# Fitting a nanobody to a helical surface of a bacterial toxin

A surface that mixes hydrocarbon with charge poses an awkward problem: a binder must cover the nonpolar patches without stranding polar groups away from water. The target here, a bacterial plasmid maintenance system killer protein, presented such a site, with aliphatic and aromatic side chains lying among arginine, lysine and asparagine on a mostly helical face. All structures and outcomes were computed, so statements about binding describe the quality of a predicted interface and rest on no experiment.

Target sequence: MEVHFRSKSLRRCYEDSADGARAWGPVVGRKYILRVNVLYAVKQFSELYSIRALRLHELKGERKGQYAITVHDRWRLLLTRVTDDTVRVEEVTQHYGD

Starting nanobody: EVQLVESGGGVVQPGGSLRLSCAASGFTSRDYYMHWVRQAPGKGPEWVSSILGYSGFTLYADSVKGRFTISRDNSKNTLYLQMNSLRPEDTALYYCARTTVIILDEEDIIPSIDYSSQGTLVTVSS

Predicted starting complex, target first:
Amino acid sequence: MEVHFRSKSLRRCYEDSADGARAWGPVVGRKYILRVNVLYAVKQFSELYSIRALRLHELKGERKGQYAITVHDRWRLLLTRVTDDTVRVEEVTQHYGD
Amino acid sequence: EVQLVESGGGVVQPGGSLRLSCAASGFTSRDYYMHWVRQAPGKGPEWVSSILGYSGFTLYADSVKGRFTISRDNSKNTLYLQMNSLRPEDTALYYCARTTVIILDEEDIIPSIDYSSQGTLVTVSS
Repeated sequence: MEVHFRSKSLRRCYEDSADGARAWGPVVGRKYILRVNVLYAVKQFSELYSIRALRLHELKGERKGQYAITVHDRWRLLLTRVTDDTVRVEEVTQHYGD
Repeated sequence: EVQLVESGGGVVQPGGSLRLSCAASGFTSRDYYMHWVRQAPGKGPEWVSSILGYSGFTLYADSVKGRFTISRDNSKNTLYLQMNSLRPEDTALYYCARTTVIILDEEDIIPSIDYSSQGTLVTVSS
């Protein structure tokens, strides 16, 4: 699937593990890269539902239209479904609405 | 035919170094996760290190961080493990392995292996 990043910082955290480790600690930084690799590997956004451990779900309230997947513990990766075959990485956070 | 052939094992003293090699054939190793796994006598397999597809991002088990370095040479389709500051507890059969890029956690690596080498013995003893 095609993957876009909301910010240059999010792209750098995928491209260089040191940036993610500084931003979120080494465990979350490593798992963020693993999650983005999954986004590249699937053909369509809907296939993410088949990976049950991700617990993909649409957010509510102010984040309606965004989706969350698990990264580690309470950490989530927030996504926008741009098209069926294009996703944008929005944020890595512990503070999301579901 | 997918084939992984490792080499470079042997006997070394504590504090010594070895470099393991894994020659891949039948596939392009940069299109996959490639791993080193070890198995000590009487124990289950232990994940050691990984290198990710095109990104080249590396992962290490905590037990080997700062001592081991995974790398690859795409022109030779070959994976390497440089092992420094070896300890007796590093004694094991070492093999290289392949998985797809659908890996969520490090604990999923070993169950997800589709091809592996036969292994090369590394013995660290005085």

Numbering runs sequentially along each chain and follows no antibody scheme. Every mutation was in the binder.

In the starting model, binder Tyr33 hydrogen-bonded to target Asn37. Around the second complementarity-determining region (CDR2), Phe57 rested on target Ser17 and Ile33, and Leu59 on target Arg30. In CDR3, Val101 and Leu104 supplied nonpolar contacts, while Asp105 and Glu106 formed salt bridges. This design served as the first running best.

## CDR2 and the middle of CDR3

The first variant combined Phe57Pro with Leu104Val, and predicted affinity decreased sharply. Leu104 had lain against target Arg35, Ile51 and Leu54, with a backbone hydrogen bond to Arg35, and the variant could not be placed reliably on the target. Valine has a shorter reach, while proline removes the ring at 57 and restricts the backbone. Either could have been responsible.

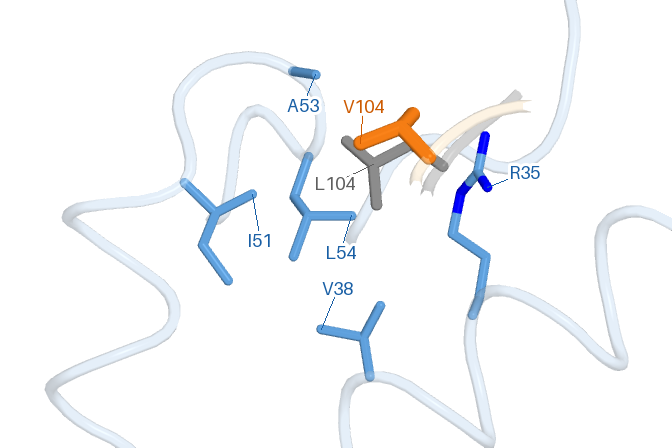
Leu104Val near target Arg35, Ile51 and Leu54, with the old side chain in gray, the new one in orange and target residues in blue. The close-ups each come from a single predicted structure, whose polar contacts are dashed; the description keeps to bonds found in a majority of the models.

Leu52Phe, made alone, was predicted to be strongly deleterious. This CDR2 leucine had only grazed target Ile33, Leu34 and Asn37, and no dependable complex emerged with phenylalanine. The rigid ring may have been hard to accommodate among the binder side chains then surrounding it.

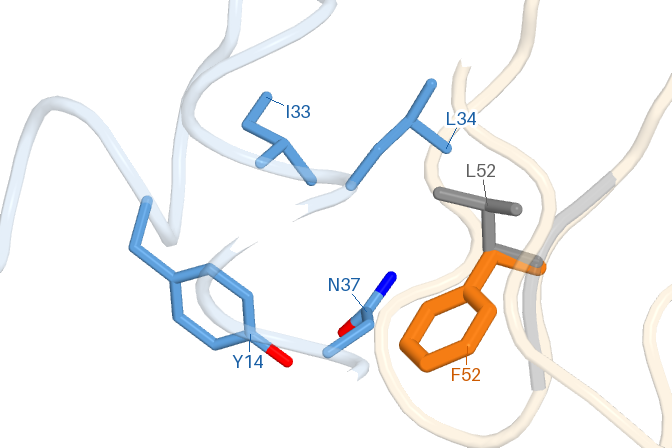
Leu52Phe laid onto the earlier design's pose, beside target Tyr14, Ile33, Leu34 and Asn37.

Glu106Ile gave a better predicted binder and became the running best. The salt bridge from this CDR3 position to target Arg30 gave way to packing against the same arginine, and binder Asp105 gained packing on target Lys31. Arginine offers a hydrocarbon stem as well as a charge, and covering it may have been worth more than an ion pair that competed with water.

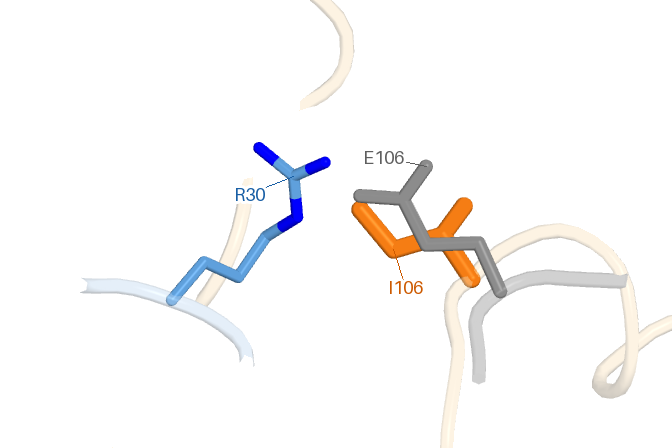
Glu106Ile beside target Arg30.

With Ile106 in place, Ile103Gly and Leu104Val together made predicted affinity much lower. Ile103 had brushed target Leu34, while Leu104 had sat against target Arg35, Ala53 and Leu54. The variant had no convincing binding orientation. Glycine could have loosened CDR3 while valine reduced its packing, but the effects were not separated.

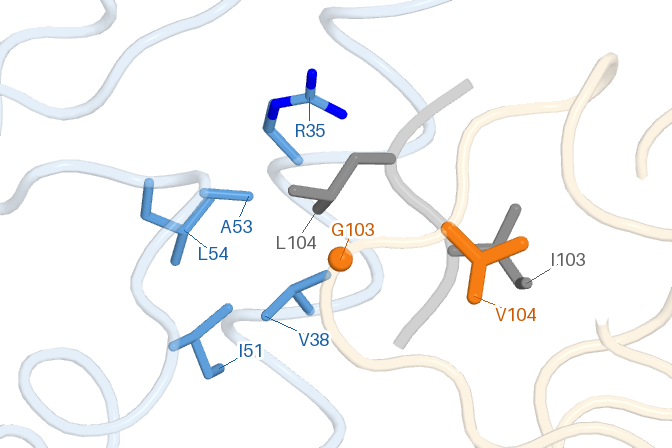
Leu104Val and Ile103Gly with target Arg35, Val38, Ile51, Ala53 and Leu54.

Tyr54Asp with Leu104Phe produced a far poorer predicted binder. Binder Tyr54 had made no consistent target contact, whereas Leu104 had been well engaged, and the new complex was too uncertain to interpret. A poor fit of the ring at 104 was possible, but so was a disturbance of CDR2 by the new charge.

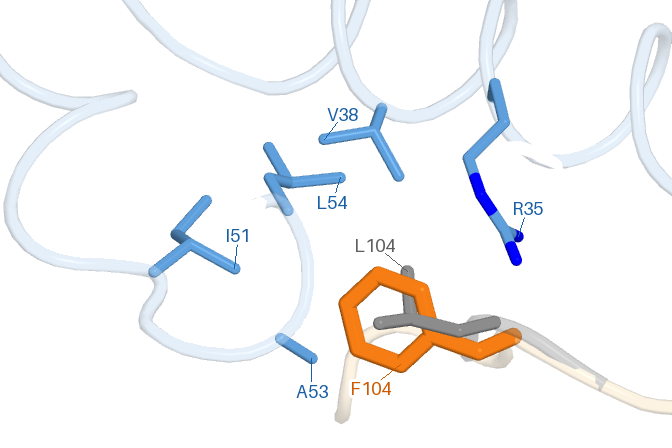
Leu104Phe near target Arg35, Ala53 and Leu54.

Leu104Glu alone caused a large decrease in predicted affinity. Although glutamate might seem a natural partner for target Arg35, no reliable pose was found. Leucine had packed against that arginine and the nonpolar target residues Ala53 and Leu54, so a carboxylate there would probably have shed water without adequate compensation.

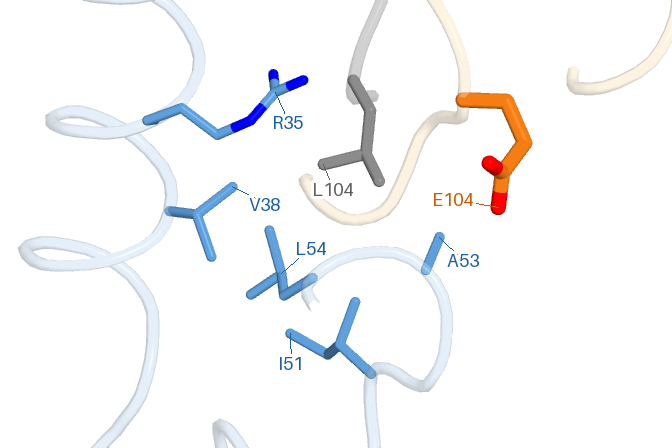
Leu104Glu superimposed on the earlier pose, with target Arg35, Ala53 and Leu54.

The pair Ser55Asp and Ile103Asp was predicted to be highly deleterious. The original residues had made only glancing contact, Ser55 with target Tyr14 and Ile103 with target Leu34, yet the variant lost its defined placement. Putting charges beside these largely nonpolar groups may have been costly, or either loop may have changed shape.

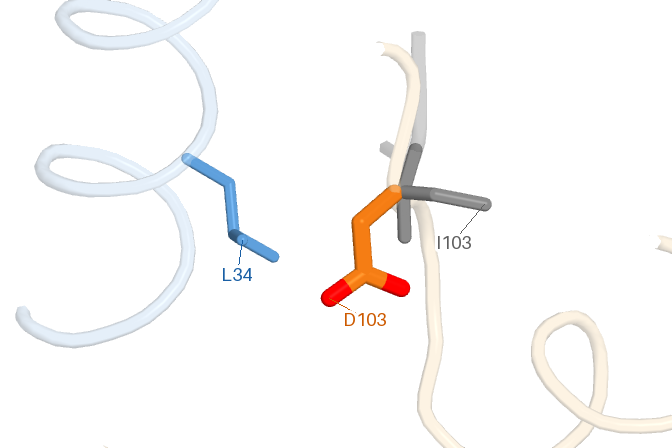
Ile103Asp laid onto the earlier pose, next to target Leu34.

When Phe57Pro was combined with Ile103Gly, predicted affinity fell steeply. The mutations removed the ring that had met target Ser17 and Ile33 and the side chain near target Leu34, leaving no trustworthy complex. Proline and glycine both have unusual backbone preferences, so distortion of either loop was plausible.

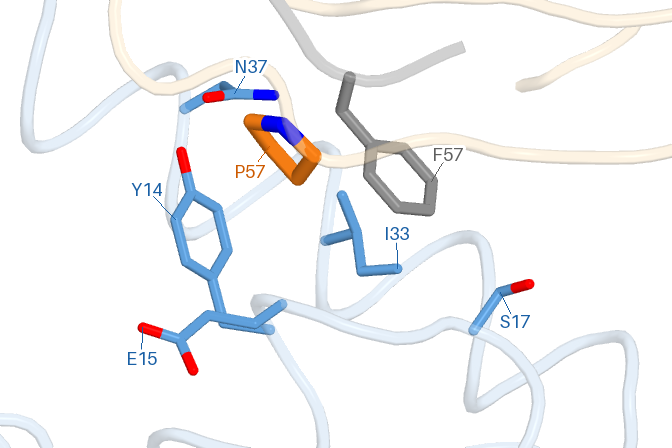
Phe57Pro among target Tyr14, Glu15, Ser17, Ile33 and Asn37.

## The CDR3 residues flanking position 104

Ile102Phe with Asp105Gln was predicted to be neutral and was not carried forward. Ile102 had skimmed target Val38 and Ile51, whereas phenylalanine packed against both and reached target Val42. Meanwhile, position 105 lost its salt bridge and packing with target Lys31, leaving faint contact with Lys31 and Leu34. A gain may have offset a loss, or neither may have mattered much.

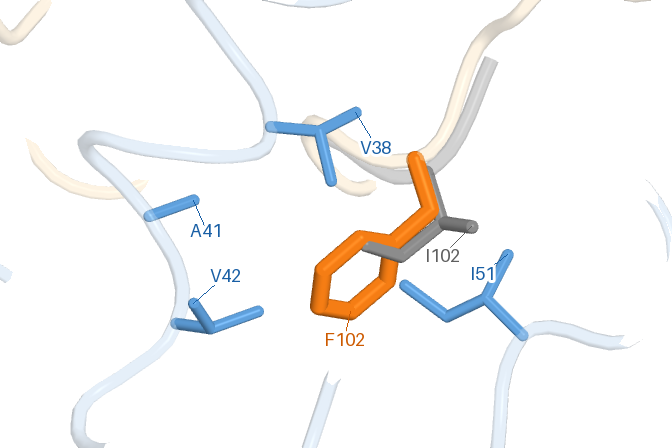
Ile102Phe with target Val38, Ala41, Val42 and Ile51.

Ile103Val on its own gave a much poorer predicted binder. Shortening the side chain by one carbon left the binding mode unresolved, even though isoleucine had scarcely touched target Leu34. The contacts did not explain this result. One possibility was that Ile103 supported the CDR3 conformation that presented its neighbours to the target.

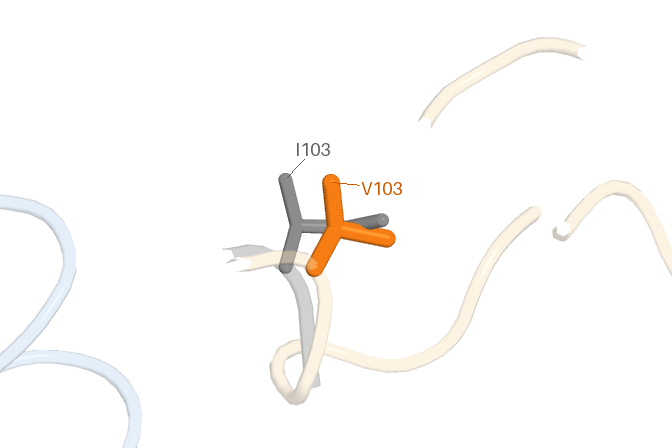
Ile103Val, with no target residue close enough to be drawn.

## CDR2 opposite target Tyr14 and Tyr40

Ser55Thr and Phe57Val together increased predicted affinity greatly, and both joined Ile106 in the running best. Where serine had hardly reached target Tyr14, threonine hydrogen-bonded to it and packed against both Tyr14 and Tyr40. Position 57 exchanged its contacts with target Ser17 and Ile33 for packing on Tyr14. Elsewhere, binder Asp105 stopped packing on target Lys31 but kept the salt bridge.

Threonine adds a methyl group while retaining a hydroxyl, which suits tyrosine's combination of ring and polar tip. The smaller valine may also have let the loop settle closer, although neither mutation was tested alone.

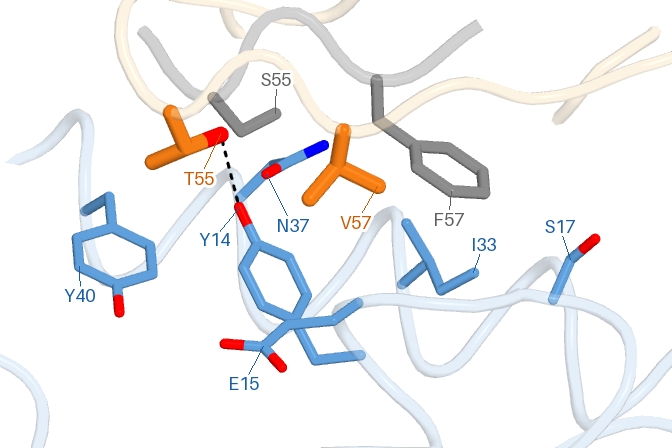
Phe57Val and Ser55Thr with target Tyr14, Ser17, Ile33 and Tyr40.

On this background, Leu52Phe with Asp105Gln was predicted to be strongly beneficial, and the variant became the running best. Leu52 had by now come to rest on target Asn37, and phenylalanine kept that contact while adding target Tyr40. Binder Val57 gained packing on target Glu15 and Ile33. Gln105 gave up the salt bridge and only brushed target Lys31 and Leu34.

The same Leu52Phe mutation had been strongly deleterious in the prediction for the starting design. Thr55 and Val57 may have made room for the ring, though a contribution from Gln105 could not be excluded. The value of a side chain evidently depended on the rest of the binder.

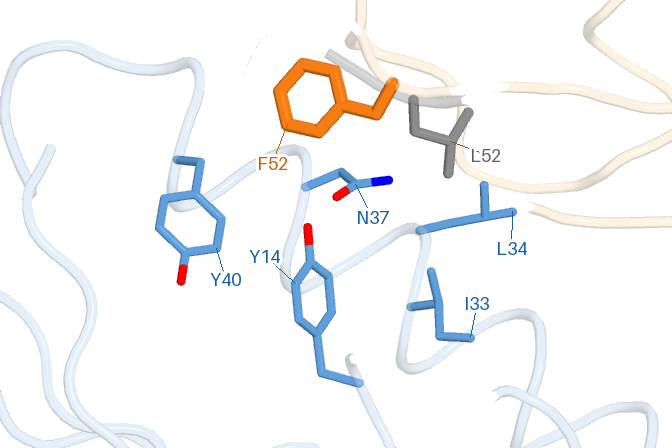
Leu52Phe with target Tyr14, Ile33, Leu34, Asn37 and Tyr40.

## The nonpolar contacts of both loops

Ile102Leu left predicted affinity about the same, so isoleucine was retained. Ile102 had packed against target Val38 and Ile51, while leucine kept only Ile51. The Val38 contact therefore appeared dispensable, and the position seemed tolerant of different hydrophobic shapes.

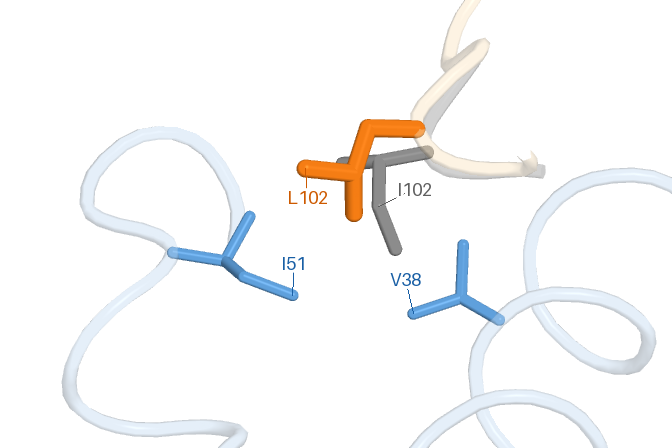
Ile102Leu beside target Val38 and Ile51.

Val57Tyr together with Leu104Glu yielded far lower predicted affinity. Val57 had fitted against target Tyr14, Glu15 and Ile33, and Leu104 against target Arg35 and Leu54, but the variant had no credible docked arrangement. Tyrosine may have crowded CDR2. However, Leu104Glu alone had produced a similar outcome earlier, so little could be concluded about position 57.

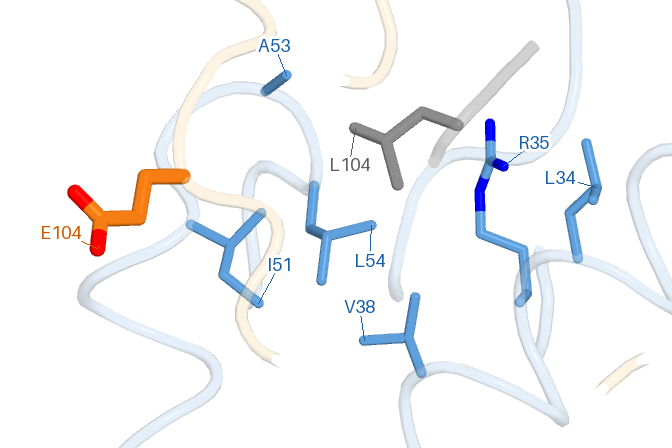
Leu104Glu overlaid on the earlier pose, near target Leu34, Arg35 and Leu54.

Phe52Asn plus Ile103Asn was predicted to be severely deleterious. Phe52 had covered target Asn37 and Tyr40, and Ile103 had lightly touched target Leu34, Arg35 and Val38. With small polar amides at both positions, the binder's placement became uncertain. Lost aromatic packing, weaker support for CDR3, or both could have accounted for this.

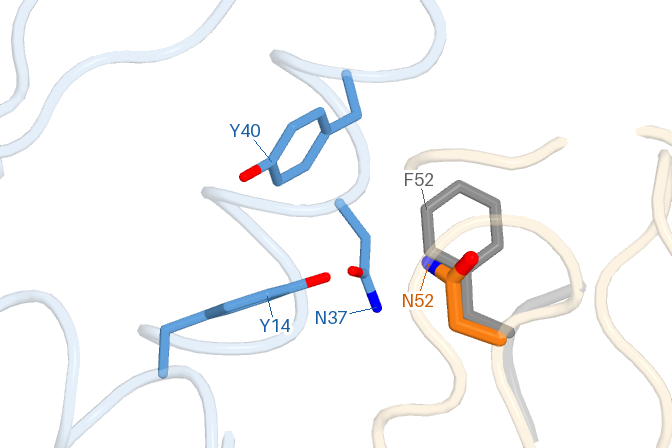
Phe52Asn laid onto the earlier pose, facing target Tyr14, Asn37 and Tyr40.

The variant carrying Ile102Leu and Leu104Tyr was a comparable predicted binder, and the running best stayed unchanged. Leu102 again held target Ile51 but not Val38. Tyr104 preserved the backbone hydrogen bond to target Arg35 and the packing on Arg35 and Leu54, while adding target Ile51 and Ala53.

Since Ile102Leu had been neutral alone, tyrosine appeared to be tolerated without benefit from its extra contacts. This also cautioned against blaming ring size for the earlier result with Leu104Phe, which had come with Tyr54Asp on a different background.

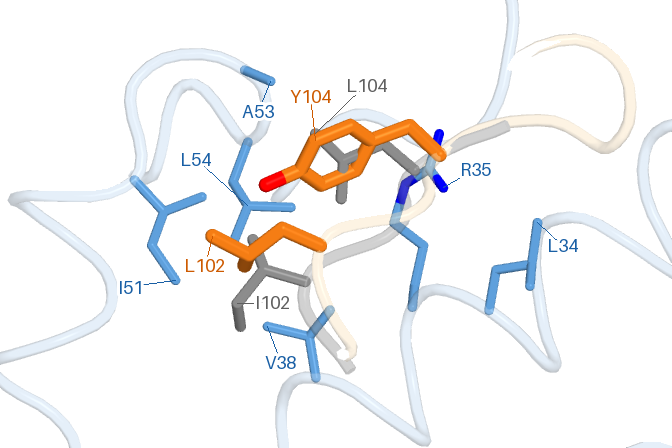
Leu104Tyr and Ile102Leu with target Arg35, Val38, Ile51, Ala53 and Leu54.

## The edge around target Arg30 and Ile33

Predicted affinity dropped greatly with Leu59Thr and Leu104Gln. Leu59, at the end of CDR2, had leaned on target Ile33, and Leu104 on target Arg35 and Leu54. No new contacts could be assigned with confidence. Both mutations put polar groups where hydrocarbon had packed, which was a likely cost, though their shares remained unknown.

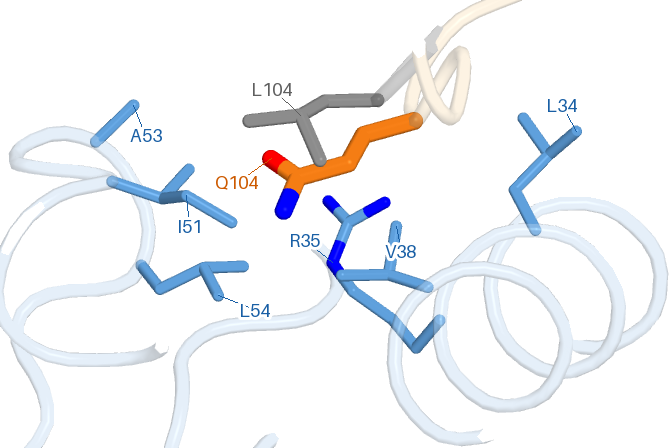
Leu104Gln superimposed on the earlier pose, with target Arg35, Ile51 and Leu54.

Leu59Tyr paired with Gln105Val made a far poorer predicted binder. Leu59 had contacted target Ile33, Gln105 had been only loosely associated with target Lys31 and Leu34, and the variant settled into no clear pose. Tyrosine may have been too bulky, or the branching of valine close to the backbone may have disturbed CDR3.

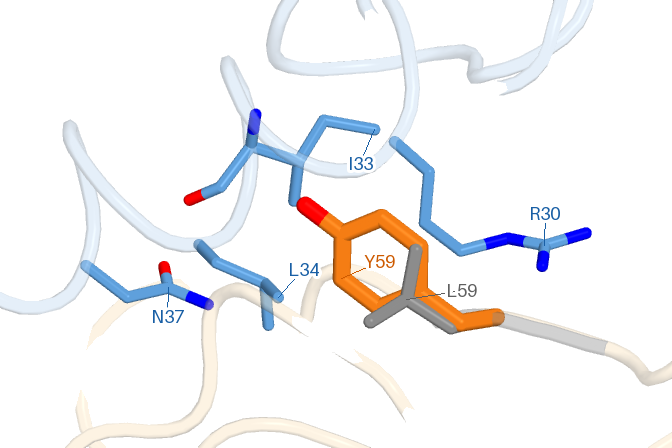
Leu59Tyr overlaid on the earlier pose, near target Arg30, Ile33, Leu34 and Asn37.

Ile106Gln was predicted to be neutral and was not kept. Glutamine maintained the packing on target Arg30 and added a hydrogen bond to it, which perhaps only replaced bonds to water. Across glutamate, isoleucine and glutamine, the better predictions at this position went with packing against the arginine.

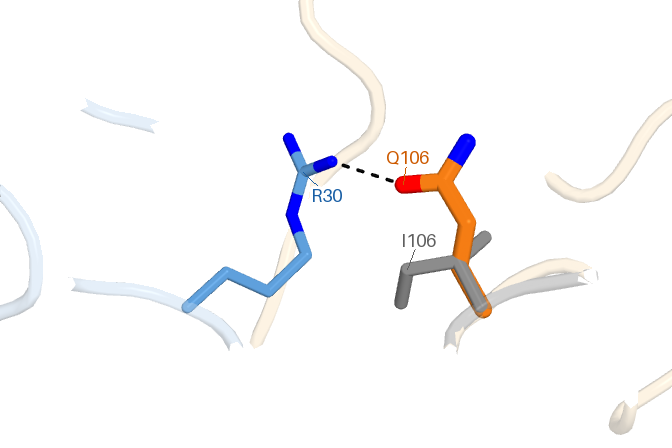
Ile106Gln beside target Arg30.

## The whole interface

The best design overall carried Leu52Phe, Ser55Thr, Phe57Val, Asp105Gln and Glu106Ile. Its predicted affinity was far higher than that of the start, and its interface was modelled with confidence.

Final nanobody: EVQLVESGGGVVQPGGSLRLSCAASGFTSRDYYMHWVRQAPGKGPEWVSSIFGYTGVTLYADSVKGRFTISRDNSKNTLYLQMNSLRPEDTALYYCARTTVIILQIEDIIPSIDYSSQGTLVTVSS

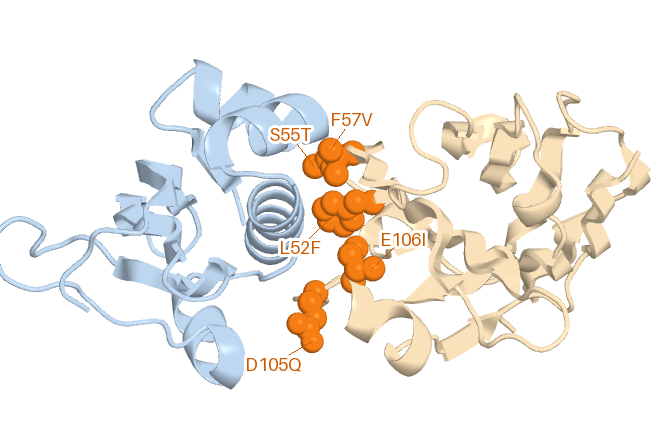
The final complex, with the target in pale blue, the binder in pale orange and side chains that differ from the start as orange spheres.

In CDR2, the predictions favored a matched set of side chains: an aromatic ring at 52 against target Asn37 and Tyr40, threonine at 55 to hydrogen-bond to target Tyr14 and pack on both tyrosines, and compact valine at 57 against target Tyr14, Glu15 and Ile33. The ring at 52 was favored only in combination. Around this set, binder Leu59 covered target Ile33, binder Tyr54 met target Tyr40, and binder Tyr33 hydrogen-bonded to target Asn37.

In CDR3, they favored a hydrophobic stretch. Val101 lay on target Asn37 and Ala41, and position 102 accepted several nonpolar shapes near target Ile51. Position 103 was best left as isoleucine despite its sparse contacts. Position 104 suited leucine or tyrosine, packed against target Arg35 and Leu54 with a backbone hydrogen bond to Arg35. Position 106 called for an uncharged side chain lying along target Arg30, which also formed a salt bridge with binder Asp62 and a backbone hydrogen bond with binder Tyr60, although the like charge of binder Lys65 remained nearby.

The predictions argued most clearly against glutamate at 104 and a shortened side chain at 103. Paired mutations also cast doubt on proline at 57 and on polar replacements for the packing residues at 52, 59 and 104. Overall, the models favored close nonpolar packing with a few well-placed polar bonds, and the CDR3 salt bridges to this target's basic residues were dispensable.